The target is an HTH lysR-type domain-containing protein from unclassified Candidatus Bathyarchaeota.

Target sequence: MRPRYKVWFETEEGYVLGPGTFNLLKMIERKGSLRLAAESLGMSYRYAWGLLKKVERHIGRPILRTFKGGSHGGGGATLTEEGRWLLEEYSKIMEAFSKISEEYEKTVGIKGGGT

Starting binder sequence: SSKDFDRLFDALEASGLSKEEQKEVFIKAIEWKENGYSAEEAEKAFRDYKKKKLPNISKEDFQAILEYLLKIFEQ

Here is the predicted structure of the unmutated complex.
Amino acid sequence: MRPRYKVWFETEEGYVLGPGTFNLLKMIERKGSLRLAAESLGMSYRYAWGLLKKVERHIGRPILRTFKGGSHGGGGATLTEEGRWLLEEYSKIMEAFSKISEEYEKTVGIKGGGT
Amino acid sequence: SSKDFDRLFDALEASGLSKEEQKEVFIKAIEWKENGYSAEEAEKAFRDYKKKKLPNISKEDFQAILEYLLKIFEQ
């Protein structure tokens, strides 16, 4: 038996950032495009856009910077400083819980598999 | 699913709501879904939102949008 956990950030106004938006931000960083990131995650563009706009509404700052494409005419996107900060903060919390889970498995998992 | 959100957005675009009002309702629907609302809770929240922020929405537009909103929460 091992512990499971979910991480989300919220304010008094509600849910702000959870696993879905975290994965979307990571994918934007990898793909350089909201549309390509959404496609890779099986999300529609409108839904991915809505997730990010909802976060921006809650924090009062842009998290995505968009720009017109180059020679291909497609648009691109990068994270703002605030978007990067959210990604890093979420990752830090995930790492902390991963360490707690590891410590639990060292004590309980060994006993469960012992004698 | 994101397809249900796309259908909601299409209903918003077909309504008499301004583009800003359409975006706000769409963002609210995402927020309610993320906060784990039931269909009943989402309907109540949308009716409350209408009273405060959409006083001039037609009954026809409200009902059409509500229909697609509830499909998001029926699962």

All structures and effects described here are computed predictions, not measurements, and real binding may differ.

After F5N, the binder is predicted to hold on to the target far more loosely than the parent sequence (the best design so far, here the starting one). F5, in the binder's first helix, packs against Y47 of the target. N5 still reaches Y47, but the binder's nearby S2 no longer does. A small, polar amide probably makes a poor substitute for a phenyl ring against the broad surface of a tyrosine. The mutant is not kept.

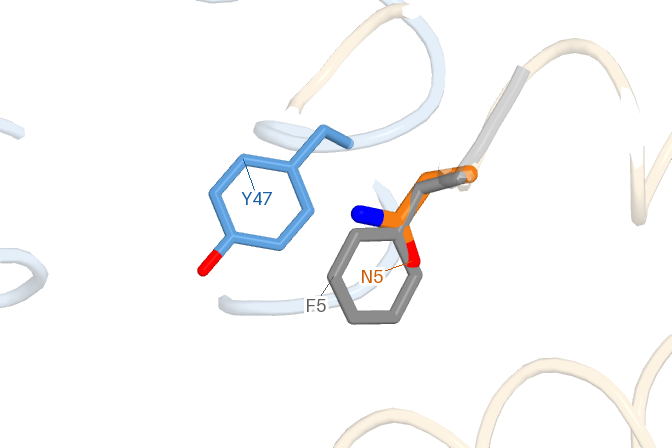
F5N beside target Y47, with the old side chain in gray, the new one in orange and target residues in blue. In every panel, a dashed line is a polar contact in that particular model; the description keeps to bonds found in a majority of the models.

When E13W is introduced into the parent sequence, predicted binding is greatly weakened. E13, also in the first helix, forms a salt bridge with target R46, whereas the mutant cannot be placed on the target with confidence. Tryptophan removes the negative charge and adds a bulky ring. Either change could contribute, but without a reliable structure the cause remains uncertain. E13 is retained.

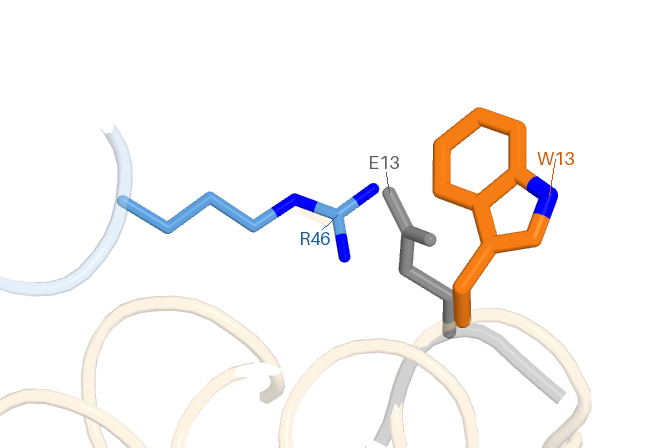
E13W beside target R46.

The double mutant F5Y/E34Q is classified by the prediction as affinity-enhancing. Y5 packs against target Y47 as F5 did, preserving the aromatic ring while adding a hydroxyl group. In the binder's second helix, E34 lies against target Y15, a loop residue, and forms a salt bridge with target K54. Q34 has the same reach, keeps the Y15 contact and meets K54 through a neutral hydrogen bond. The contacts change too little to explain the gain, and neither replacement can be credited separately. Both are carried forward in the new parent sequence.

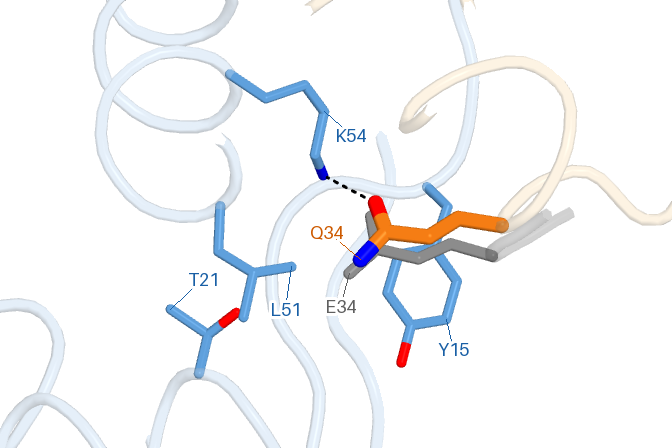
E34Q with target Y15, T21, L51 and K54.

In the modelled complex, the Q34W mutant binds far less favorably than the parent sequence. Q34 combines packing on target Y15 with a hydrogen bond to target K54, while no dependable binding arrangement emerges for W34. An indole ring cannot accept a hydrogen bond from lysine as the amide oxygen does, and it may be too large for this site. The replacement is dropped.

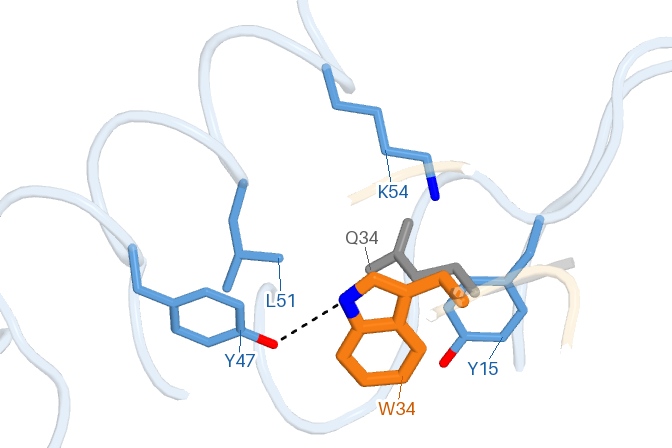
Q34W with target Y15, Y47, L51 and K54.

After S2E, the binder is expected to grip the target more loosely than the parent sequence does. In the current parent, S2 sits at the start of the first helix, hydrogen-bonds to the backbone of target S44 and packs against target Y47. E2 keeps both interactions and also reaches target M43, so a list of contacts alone does not account for the loss. One possibility is that a long, charged side chain is costly to hold here without a positive partner. S2 stays.

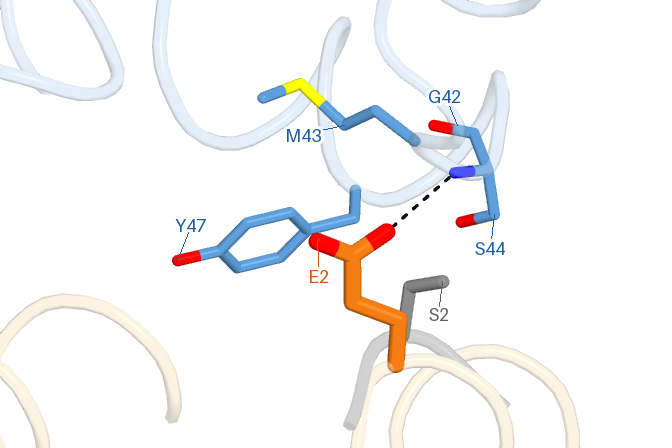
S2E with target G42, M43, S44 and Y47.

When Q34K is introduced, modelled binding to the target is severely weakened. The parent's contacts from Q34 to target Y15 and K54 give way to a complex whose geometry is uncertain. Lysine cannot accept a hydrogen bond, and it would bring a positive charge close to that of K54, so repulsion is a plausible cause. The parent sequence is unchanged.

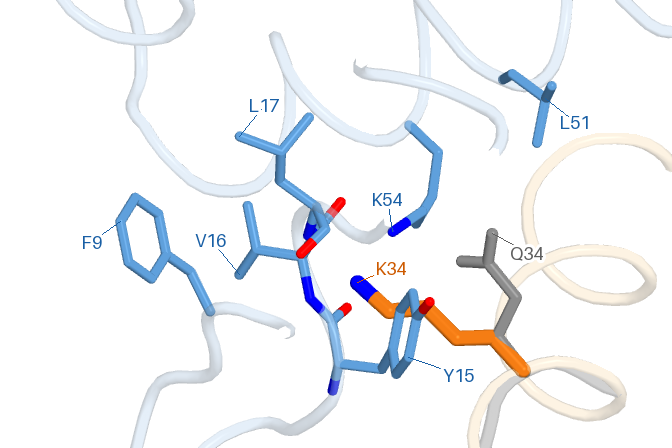
Q34K, with the mutant superimposed on the earlier design's pose, among target F9, Y15, V16, L17, L51 and K54.

The Q34R mutant is classified as strongly affinity-reducing in the prediction. Again, no trustworthy model of the complex is obtained to compare with the Q34 contacts to target Y15 and K54. Arginine can stack on aromatic rings, but like lysine it is positive and a hydrogen-bond donor. Together with the tryptophan and lysine results, this suggests that the site suits a moderately sized side chain that offers an oxygen to K54. Q34 is retained.

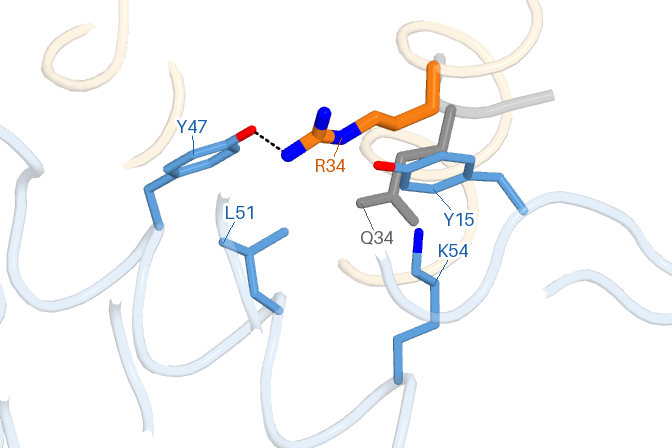
Q34R with target Y15, Y47, L51 and K54.

In the modelled complex, the E31W mutant binds about as favorably as the parent sequence. E31, in the second helix, packs against target K54 and, in this parent, hydrogen-bonds to target H58. W31 keeps the packing and loses the hydrogen bond. The ring may compensate by lying along the hydrocarbon part of the lysine, or the bond to H58 may contribute little. Position 31 thus appears to have room for bulk that position 34 does not tolerate, but with no clear gain the replacement is not adopted.

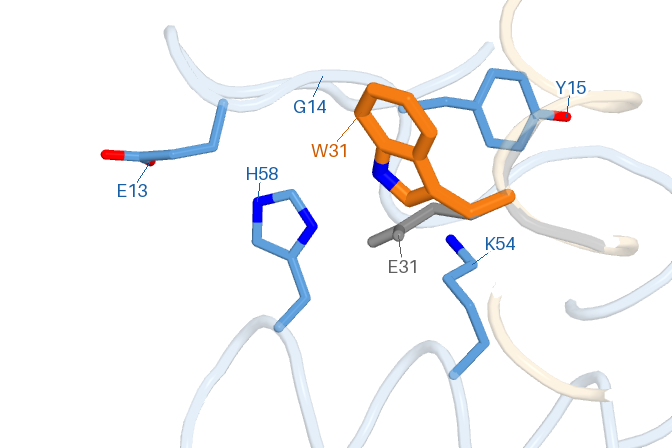
E31W with target E13, G14, Y15, K54 and H58.

After S2A/E24L, the binder's predicted hold on the target is looser than that of the parent sequence. A2 only grazes target S44, without the backbone hydrogen bond or the Y47 packing that S2 provides. In the second helix, L24 rests against target R57 but cannot form the salt bridge that E24 makes with it. Each replacement trades a polar interaction for a nonpolar side chain, and either or both may be responsible. Neither is carried forward.

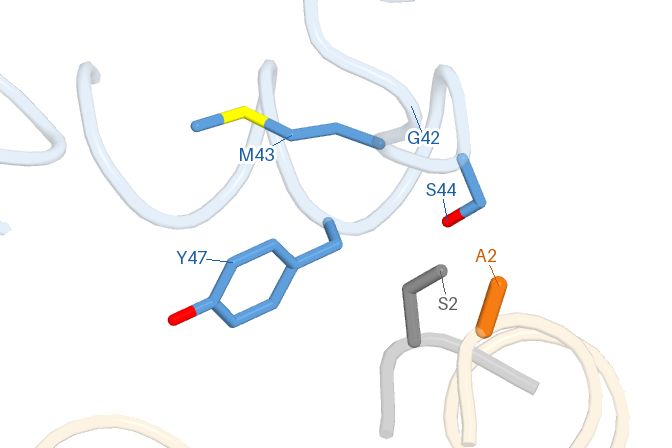
S2A with target G42, M43, S44 and Y47.

When D6E/Q34D is introduced into the parent sequence, computed binding is greatly weakened. In the parent, D6 of the first helix hydrogen-bonds to target S44, and Q34 contacts target Y15 and K54. The position of the mutant on the target is unresolved. Glutamate at 6 may overshoot a short hydrogen bond, while aspartate at 34 may be too short to serve both Y15 and K54. The two effects cannot be separated, and both replacements are discarded.

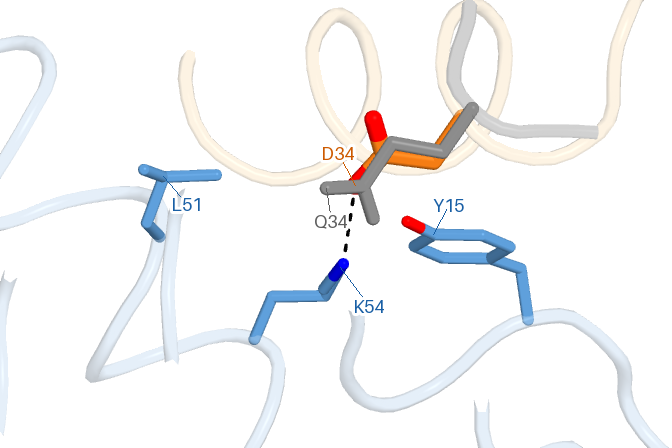
Q34D with target Y15, L51 and K54.

The D6V mutant falls in the strongly affinity-reducing class of predictions. Valine has no side-chain group that can reproduce the hydrogen bond from D6 to target S44, and the mutant yields no reliable docked structure. Its branching close to the backbone is also less suited to a helix. This single replacement shows that position 6 is sensitive in its own right, probably because a short polar side chain fits best against S44. D6 stays.

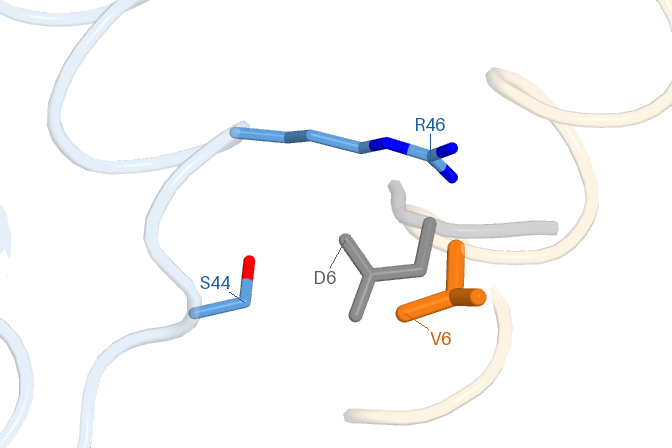
D6V, with the mutant superimposed on the earlier design's pose, beside target S44 and R46.

In the modelled complex, the D10E mutant binds about as favorably as the parent sequence. D10, in the first helix, forms a salt bridge with target R46. E10 makes no persistent contact with the target, and the bridge from binder E13 to R46 disappears as well. These losses sit oddly with the unchanged outcome. Retaining negative charge near R46 may matter more than a particular pairing, which would also fit the poor result for the uncharged E13W. The parent keeps D10.

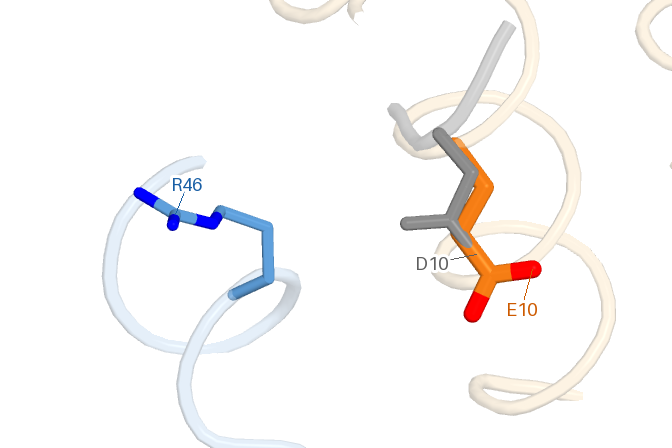
D10E beside target R46.

After E31D, the binder is predicted to hold on to the target more tightly than the parent sequence does. E31 packs against target K54 and hydrogen-bonds to target H58. D31 keeps the packing, gives up the bond to H58 and forms a salt bridge with K54. The shorter side chain appears to place its carboxylate better for the lysine. This agrees with E31W, in which losing the H58 bond carries no evident cost. D31 becomes part of the parent sequence.

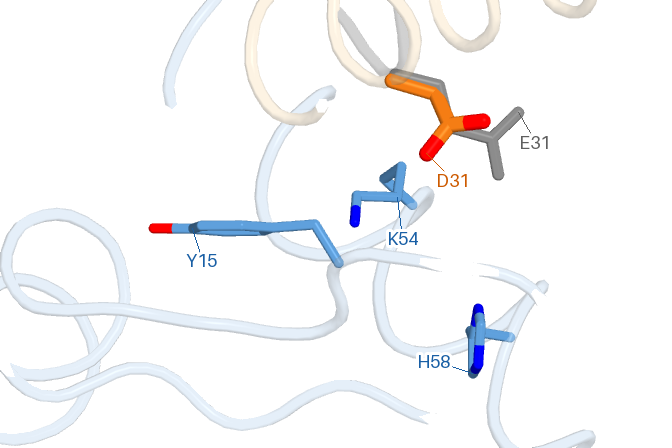
E31D with target Y15, K54 and H58.

When K28N is introduced into this parent sequence, predicted binding is improved. K28, in the second helix, has no lasting contact with the target. N28 hydrogen-bonds to target R57, and binder D31 gains a salt bridge to the same arginine. Exchanging a positive side chain for a neutral hydrogen-bond acceptor probably lets R57 settle among the binder's E24, N28 and D31. A position with no direct contact can therefore still be worth changing. N28 is carried forward.

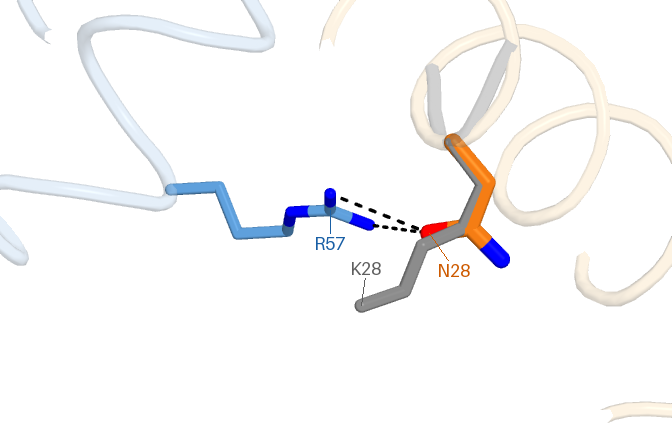
K28N beside target R57.

The N35Y mutant is classified by the model as strongly affinity-reducing. N35, in the second helix, hydrogen-bonds to the backbone of target Y15. Y35 instead packs against target G14 in the same loop. Binder D31 also changes partners, gaining a hydrogen bond to target H58 and losing its salt bridge with target K54. The large ring thus seems to sacrifice a well-placed backbone bond and disturb the neighboring charge pairing, for little in return. N35 is retained.

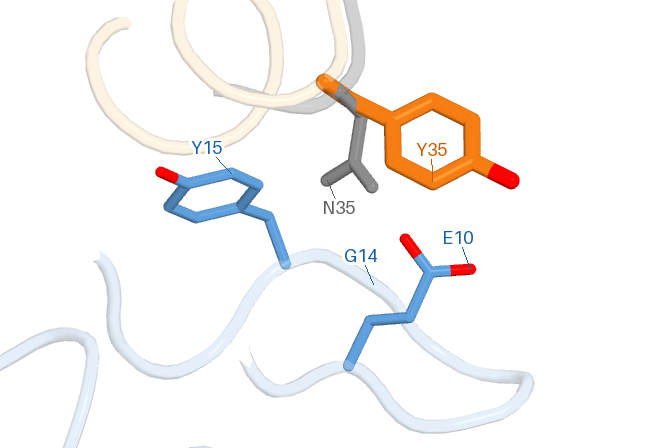
N35Y with target E10, G14 and Y15.

In the modelled complex, the D10Q/D31Q mutant binds far less favorably than the parent sequence. In the parent, D10 pairs with target R46, and D31 packs against target K54 while forming salt bridges with K54 and R57. The mutant has no well-defined placement on the target. Neutralizing an acid on each helix plausibly weakens attraction to this positively charged surface, although the share of each replacement is unknown. Neither is kept.

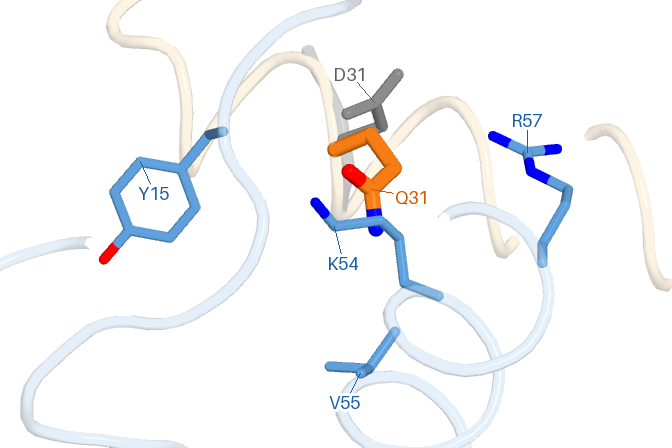
D31Q, with the mutant superimposed on the earlier design's pose, among target Y15, K54, V55 and R57.

The best design overall carries F5Y/K28N/E31D/E34Q. It is predicted to bind far more favorably than the starting design, and its interface is modelled with confidence.

Final binder sequence: SSKDYDRLFDALEASGLSKEEQKEVFINAIDWKQNGYSAEEAEKAFRDYKKKKLPNISKEDFQAILEYLLKIFEQ

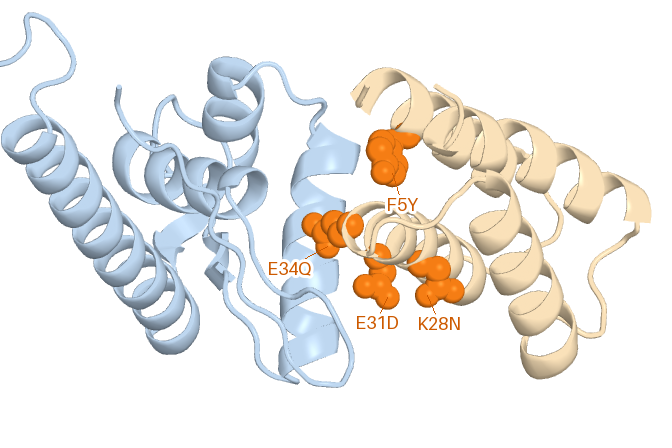
The whole final complex, with the target in pale blue, the binder in pale orange and the side chains that differ from the start as orange spheres.

For this target, the predictions favor a binder that packs against the helical surface around R46, Y47, W49 and G50 and surrounds the basic side chains with acids and amides. On the binder's first helix, they favor an aromatic ring at 5 against target Y47, serine at 2 and aspartate at 6 for target S44, and acids at 10 and 13 near target R46, with either aspartate or glutamate tolerated at 10. Binder F9, K23, F26, I27 and I30 provide further packing against the target, although none is tested by replacement.

On the second helix, the predictions favor aspartate at 31 for target K54 and R57, and asparagine in place of lysine at 28 for R57. Binder E24 also pairs with R57, but its individual value is not established. Glutamine at 34 suits the site formed by target Y15 and K54, and asparagine at 35 suits the Y15 backbone. The replacements to avoid, by these predictions, are positive side chains at 34, large rings at 13, 34 and 35, a small amide at 5, valine at 6, glutamate at 2, and removal of the charges at 10 and 31 together. The favored changes are modest ones that preserve the packing and refine the length and charge of the side chains around it.